Client: Which surface of the target does the binder cover? The target is a PA2169 family four-helix-bundle protein from Gelidibacter, possibly just one domain of it, and the binder is a 72-residue minibinder.

Target sequence: MKTTLERARQKTNENNIDVLQAIIEKNYDARQGYRKAMMDVQDPELKNFMQQQARQRSNFTNEIDQQIRNLGDTPIENGSMAATLHRTWIDIKTRVASNADETIIEEVIRGEKAKVKEYKDALKNNLLAPQTHNLLQSQLKAIKNTLQDVKHFNAN

Starting binder: NLAKIILEFLQKIFDKAKPLLDFIKQIAKEGSGGGGSSSERFKRKIEEAKEGIKLIMEMIKFVAKLIKKLNQ

Computed backbone of the complex, before any changes:
Amino acid sequence: MKTTLERARQKTNENNIDVLQAIIEKNYDARQGYRKAMMDVQDPELKNFMQQQARQRSNFTNEIDQQIRNLGDTPIENGSMAATLHRTWIDIKTRVASNADETIIEEVIRGEKAKVKEYKDALKNNLLAPQTHNLLQSQLKAIKNTLQDVKHFNAN
Amino acid sequence: NLAKIILEFLQKIFDKAKPLLDFIKQIAKEGSGGGGSSSERFKRKIEEAKEGIKLIMEMIKFVAKLIKKLNQ
Repeated sequence: MKTTLERARQKTNENNIDVLQAIIEKNYDARQGYRKAMMDVQDPELKNFMQQQARQRSNFTNEIDQQIRNLGDTPIENGSMAATLHRTWIDIKTRVASNADETIIEEVIRGEKAKVKEYKDALKNNLLAPQTHNLLQSQLKAIKNTLQDVKHFNAN
Repeated sequence: NLAKIILEFLQKIFDKAKPLLDFIKQIAKEGSGGGGSSSERFKRKIEEAKEGIKLIMEMIKFVAKLIKKLNQ
């Protein structure tokens, strides 16, 4: 028989897990997006940048995976259907685009802005354990840095 | 040539239409089962399906413009 306190702790863990499952899905999407972008861009500096971001997002998924397991659940292993369709749409646009690198950079900026918003929204959750909150805050800082870096490619 | 590019794009769209349909079917099964704590996950899946449908429609519109160019 679970006590009232034990039920409250379980609901808090379930809340944290739900946030983390949504965020790890977005990081799988980002990793796949950066791997695709790395293959598709022509500029060697852009290829290197995209590769570094794919590795960073792999690190993010590993960190979130561990936190979900620490809370007693099993992380999802796949990204979203919508992201797969979005990458297909980008392929179609870049196939006929006059500047494929510019098109890909624009989509990266759009995606990183969405990720900043998604992390900020997740961090509004009052029930996040300090460890979960600090993890997501650290990752958000890194994503903001990526957004600034990619904008420099677009400016030049 | 333009005809081959159009066929390539139609194949890409077709290859993604089946998985999108399967995803929507899964949402329908989950909705009939109901569930309190899964309500936010269910809402996120619905929004994802809407985004997927929007993307398919945008791709079809783009290909339709290319098909019109074949007639010119």

Consultant: The binder's two helices cover a largely hydrophobic helical stretch of the target, from M81 through L85, W89 and I92 to V96. Around it lie the target's charged D18, E25 and R95, and its loop residue S80. Every structure and binding effect we discuss is inferred by computation, not observed.

Client: The starting binder is our incumbent. What does I13L+P19H+F62Q do in the first round?

Consultant: Computed binding goes down sharply, and no reliable complex emerges. The binder's F62 lies against target W89, I92 and V96, a greasy patch that polar glutamine probably suits poorly. The mutations near target I92 and M81 may also contribute.

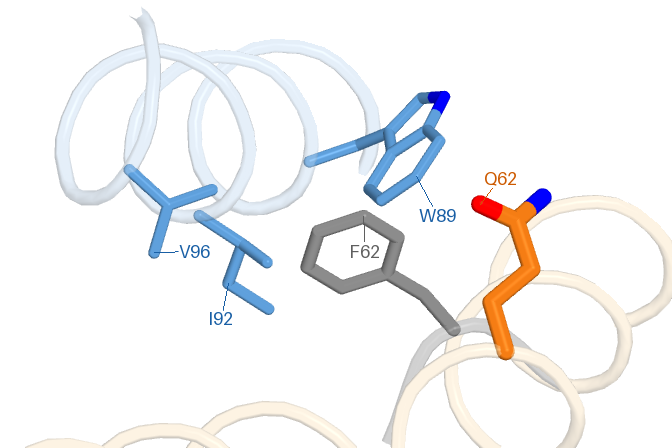
F62Q by target W89, I92 and V96, overlaid on the earlier pose, with the old side chain gray, the new one orange and target residues blue. The close-ups each come from a single predicted structure, whose polar contacts are dashed; some don't hold up in repeat predictions, and the text doesn't count them.

Client: And K16Y+L55Q+M59Q?

Consultant: It scores far below the incumbent, with no dependable placement. Binder L55 covers target L85 and H86, while M59 reaches target T88, W89 and I92, so both glutamines put polar groups into the hydrophobic center. Tyrosine also replaces the flexible lysine along target T84, L85 and T88.

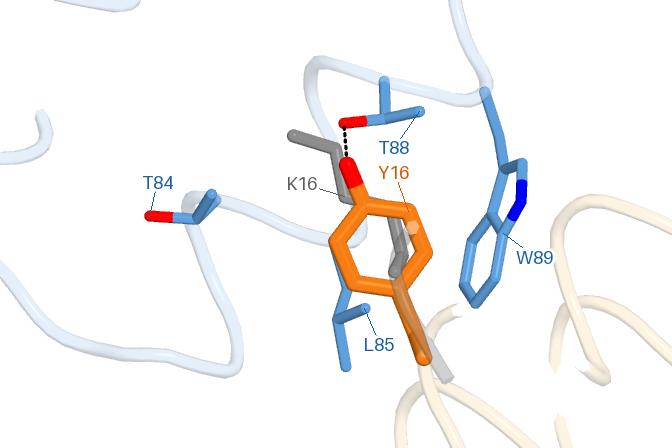
K16Y with target T84, L85, T88 and W89.

Client: What about L20Y+L55V+E58R?

Consultant: The predicted effect is about neutral, so the incumbent stays. Valine retains the contacts with target L85 and H86, and tyrosine adds target M81 to L85. Arginine still leans on target W89 but loses glutamate's hydrogen bond to it. Either these changes matter little or they cancel.

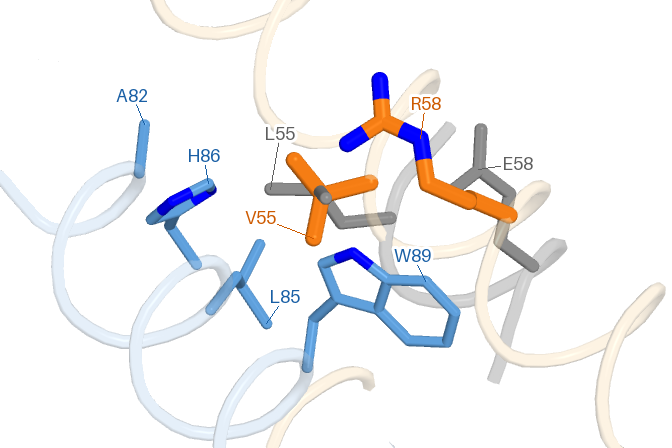
L55V and E58R with target A82, L85, H86 and W89.

Client: How does F9Y+R44D+E48V+E51Q fare?

Consultant: The predicted effect is strongly negative, and the binder's position becomes uncertain. R44D turns a salt bridge with target D18 into likely repulsion. Valine cannot reproduce binder E48's hydrogen bonds to the target backbone at M81 and A82, and tyrosine adds a hydroxyl near target I92 and V96. Any of these could matter.

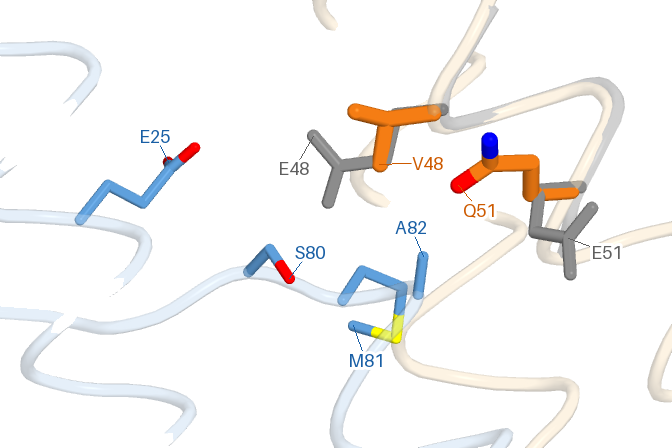
E48V and E51Q overlaid on the earlier pose, with target E25, S80, M81 and A82.

Client: Next is L20V+R41Y+R44S+M59S.

Consultant: Computed binding falls a long way, leaving no trustworthy arrangement to inspect. One small serine replaces the arginine paired with target D18, and another replaces the methionine spanning target T88, W89 and I92. Losing both charge pairing and buried surface is a plausible cause.

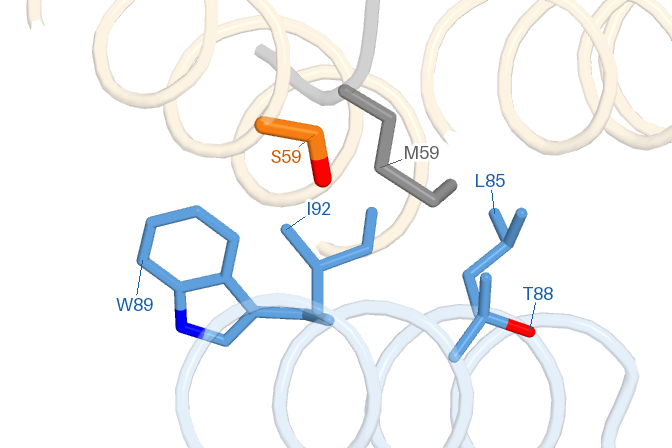
M59S with target L85, T88, W89 and I92.

Client: And F23D+L55H+M59W?

Consultant: This scores well below the incumbent and has no convincing docked structure. Tryptophan is hydrophobic, but may be too bulky for methionine's place beside target W89. Meanwhile histidine brings polarity to target L85, and aspartate puts a charge near target M81.

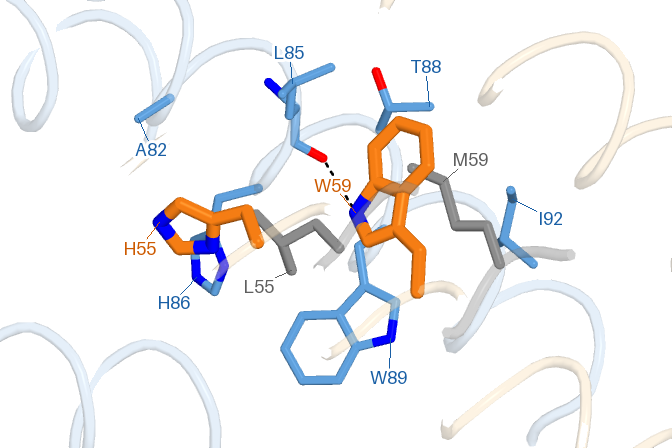
M59W and L55H with target A82, L85, H86, T88, W89 and I92.

Client: What happens with P19E+R44H+G52R+F62M?

Consultant: Computed binding drops steeply, and the complex cannot be placed with confidence. Binder G52 just grazes target L85, so a long arginine there may crowd the interface. The salt bridge to target D18 presumably goes too. We cannot tell what the methionine near target W89 does alone.

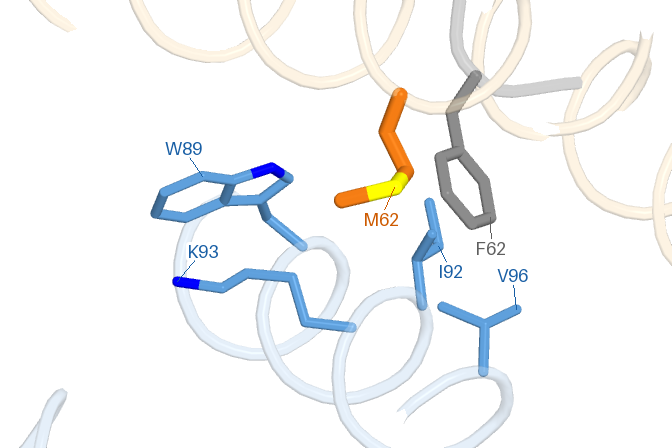
F62M with target W89, I92, K93 and V96.

Client: How about F9I+E40A+E48Q?

Consultant: Computed binding goes up, and this becomes the incumbent. Binder E48 sits close to target E25, a like charge; glutamine removes that charge, hydrogen-bonds to target S80 and keeps a bond to the target's A82 backbone. Alanine replaces another acid and rests against target D18. Isoleucine keeps only target I92 of phenylalanine's partners, though binder I5 now meets target R95. Less repulsion is a reasonable explanation, but no mutation is tested alone.

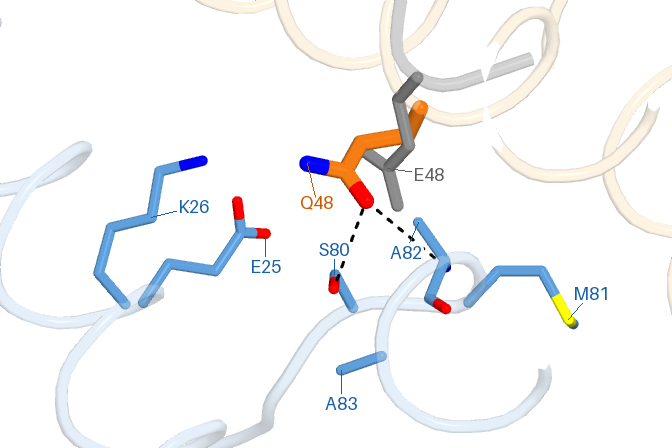
E48Q with target E25, K26, S80, M81, A82 and A83.

Client: From there, what does F23E+E58S+L66I do?

Consultant: It scores below the new incumbent. Glutamate still touches target M81 and serine still touches target W89, while isoleucine loses a faint contact with target V96. The contacts explain little, though a charge beside methionine and less cover for tryptophan could both cost something.

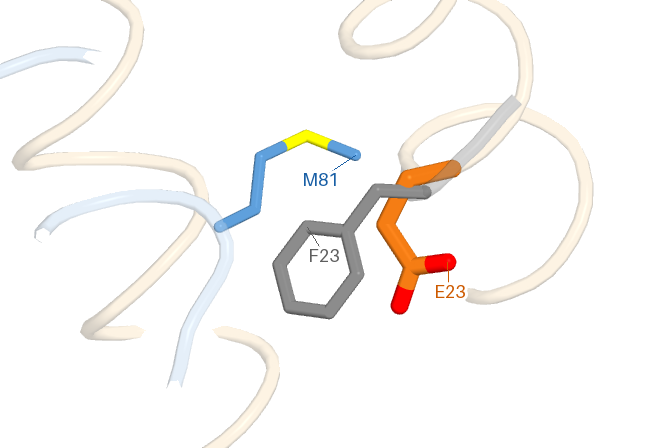
F23E with target M81.

Client: And K16L+L20K+R44F+M59G?

Consultant: The predicted effect is heavily negative, with no credible binding geometry. Glycine removes the side chain touching target L85, T88, W89 and I92, and tends to weaken helices. Lysine brings a charge toward target L85, and phenylalanine cannot make binder R44's hydrogen bond to the target's D18 backbone.

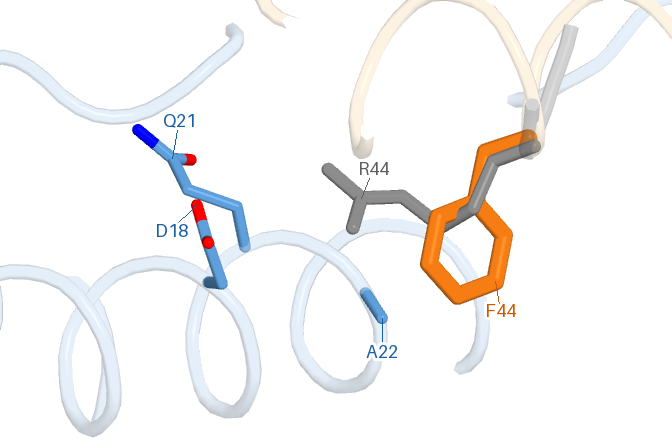
R44F overlaid on the earlier pose, with target D18, Q21 and A22.

Client: What about I9V+E51W+F62Y?

Consultant: Computed binding goes down a great deal. Yet valine keeps target I92, tyrosine keeps target W89, I92 and V96, and tryptophan extends from target A82 to A83 and H86. The contacts do not account for the loss, and touching more of the target evidently guarantees nothing.

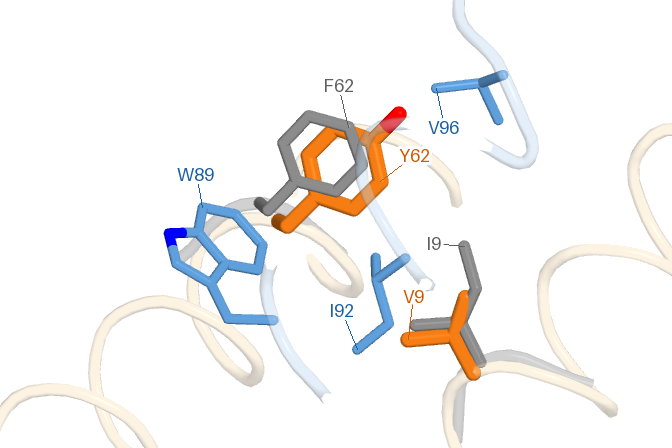
F62Y and I9V with target W89, I92 and V96.

Client: Next, R44E+L55A+F62M.

Consultant: That scores far below the incumbent. Glutamate forms a salt bridge with target K26 but sits near the like charge of target E25, and arginine's contacts with target D18 and A22 vanish. Alanine reaches only target L85, giving up H86 and W89, and methionine loses target I92. A new salt bridge from binder K12 to target D91 apparently cannot offset the thinner packing.

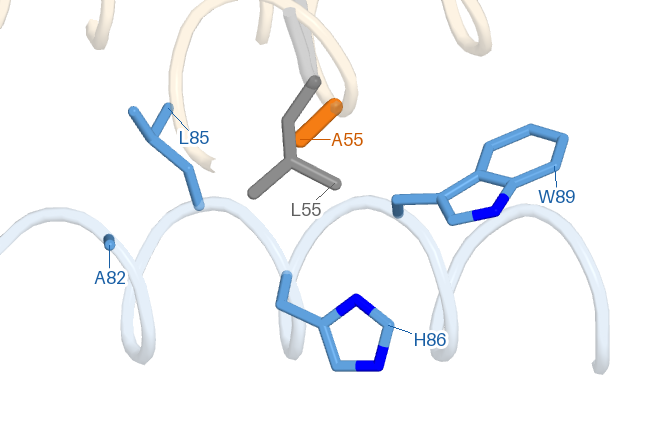
L55A with target A82, L85, H86 and W89.

Client: And F23M+E51Q+M59L?

Consultant: The predicted effect is very negative, and no well-defined complex results. These are chemically mild mutations, but branched leucine may not follow methionine's path among target L85, T88, W89 and I92. The changes at target M81 and A82 remain possible causes too.

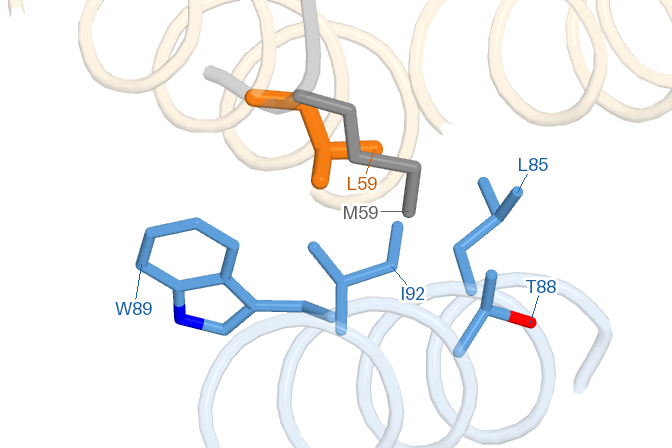
M59L with target L85, T88, W89 and I92.

Client: What does E8R+R44T+M59F give?

Consultant: A large fall in computed binding, with the docking left unresolved. E8R places a positive charge opposite target R95, where glutamate makes a salt bridge. Threonine is probably too short to reach target D18, and phenylalanine puts a rigid ring in methionine's spot by target W89.

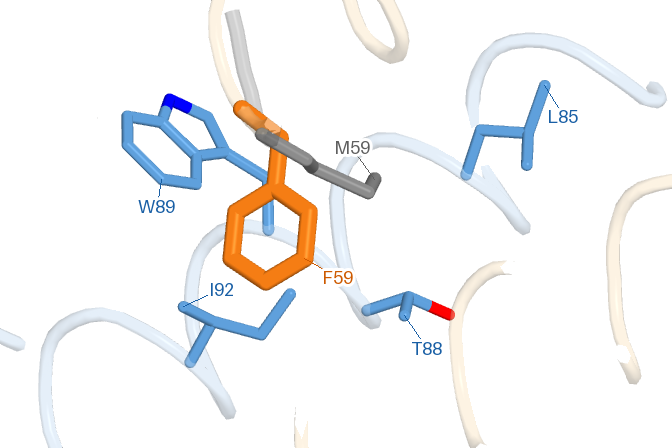
M59F overlaid on the earlier pose, with target L85, T88, W89 and I92.

Client: How does I9L+L20V+Q48K+E51L compare?

Consultant: It scores a long way below the incumbent. Lysine gains a salt bridge with target E25 but gives up glutamine's hydrogen bonds at target S80 and A82. Binder R44 also leaves target D18 and A22. The other mutations keep or extend their contacts, which suggests the new charge pair is a poor trade for that network.

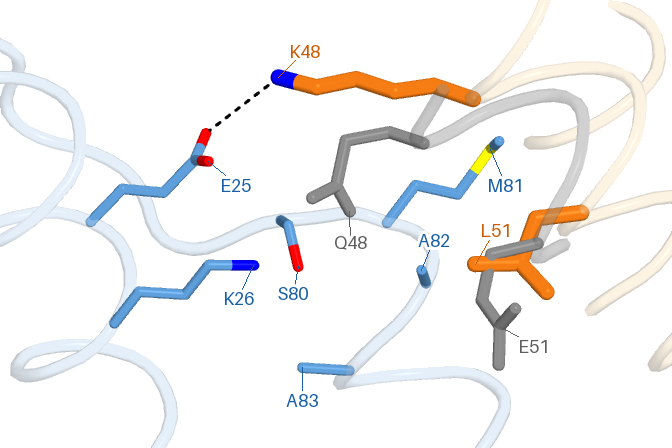
Q48K and E51L with target E25, K26, S80, M81, A82 and A83.

Client: And A40L+R41S+R44V+L66H?

Consultant: Computed binding goes down markedly. Leucine meets target Q21 and I76 in place of D18, neither serine nor valine holds a lasting contact, and binder Q48 loses its packing against target S80. Histidine only brushes target V96, as its predecessor does. The damage seems to center on the end of the interface near target D18.

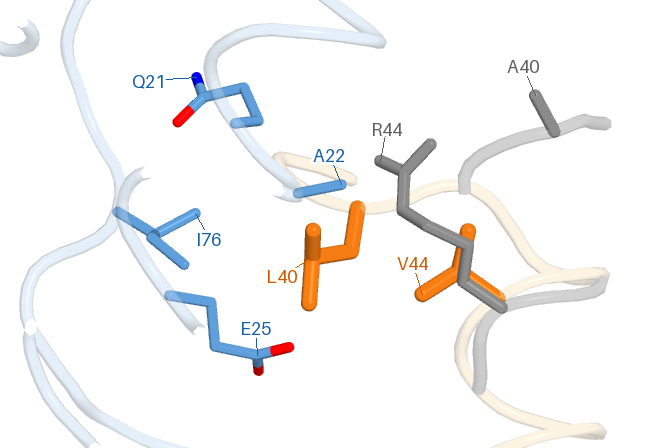
A40L and R44V with target Q21, A22, E25 and I76, the old binder overlaid on the new pose.

Client: What about E8Q+P19A+F23N+L55G?

Consultant: The predicted effect is strongly negative. Glycine abandons target L85, H86 and W89, and the neighboring binder I56 loses target L85 too. Asparagine lets go of target M81, and the salt bridge to target R95 becomes a hydrogen bond. Lost hydrophobic cover is the likeliest reason.

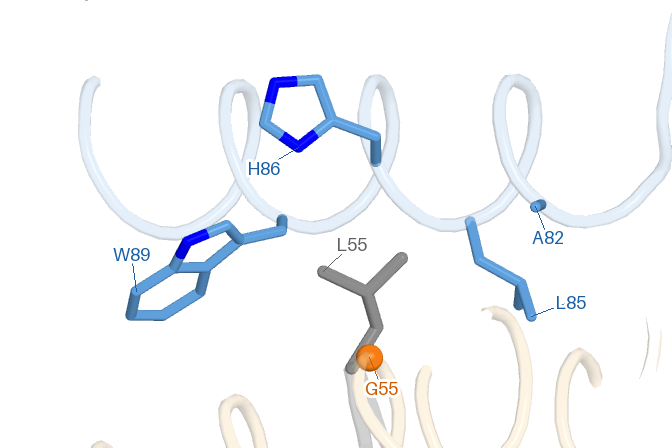
L55G with target A82, L85, H86 and W89.

Client: And P19I+F23H+G31A+F62V?

Consultant: This scores above the incumbent and takes its place. Isoleucine reaches target L85, while binder L20 shifts from that residue to target M81, which histidine also touches. Valine keeps target W89 and I92 but releases V96, so a ring is not essential there. Alanine makes no lasting contact. Replacing proline and glycine may also steady the binder's first helix, though the credit cannot be divided.

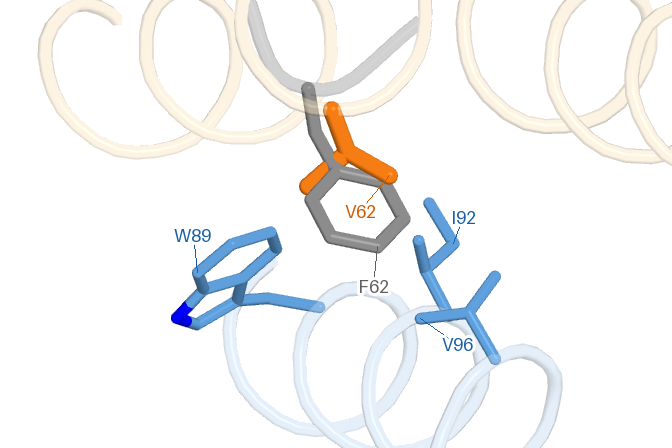
F62V with target W89, I92 and V96.

Client: What does K12F+L20Y+E58I+M59I do?

Consultant: Computed binding goes far down, without a reliable bound structure. Isoleucine, branched close to the backbone, may fit poorly where methionine meets target T88, W89 and I92. L20Y appears earlier in a neutral round, on another incumbent, but the mutations beside target T88 and W89 could share the blame.

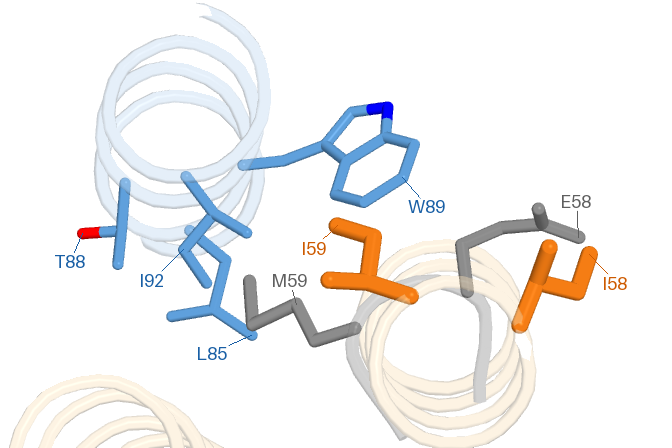
M59I and E58I overlaid on the earlier pose, with target L85, T88, W89 and I92.

Client: Which design comes out best overall?

Consultant: The one carrying F9I+E40A+E48Q and P19I+F23H+G31A+F62V. It scores above the start, and its interface is predicted with confidence.

Final binder: NLAKIILEILQKIFDKAKILLDHIKQIAKEASGGGGSSSARFKRKIEQAKEGIKLIMEMIKVVAKLIKKLNQ

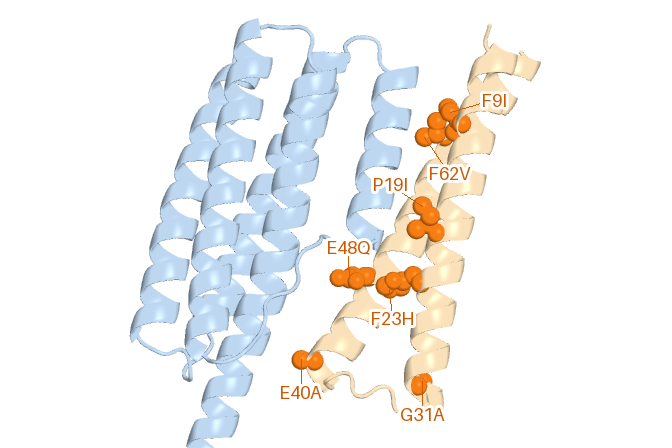
The whole final complex, with the target pale blue, the binder pale orange and the side chains that differ from the start as orange spheres.

Client: So what does this target want from a binder?

Consultant: The predictions favor hydrophobic cover over target L85, T88, W89 and I92. On the binder, that means methionine at 59, since every variant replacing it fares much worse, though always alongside other mutations. Position 55 suits leucine and seems to tolerate valine, whereas tiny or polar residues appear only in losing designs. Aliphatic side chains at binder 9, 19, 20, 56 and 62 complete the cover, extending it to target M81.

At the edges, the predictions favor keeping binder E8 opposite target R95, K16 along target L85 and T88, and E51 and R44 by target A82 and A22. Near the target's acidic D18 and E25, they favor a small neutral residue at binder 40 and glutamine at 48, which hydrogen-bonds to target E25 in the final model. They argue against acids facing that patch, against polar groups or gaps in the hydrophobic center, and against adding bulk or a salt bridge merely to gain a contact.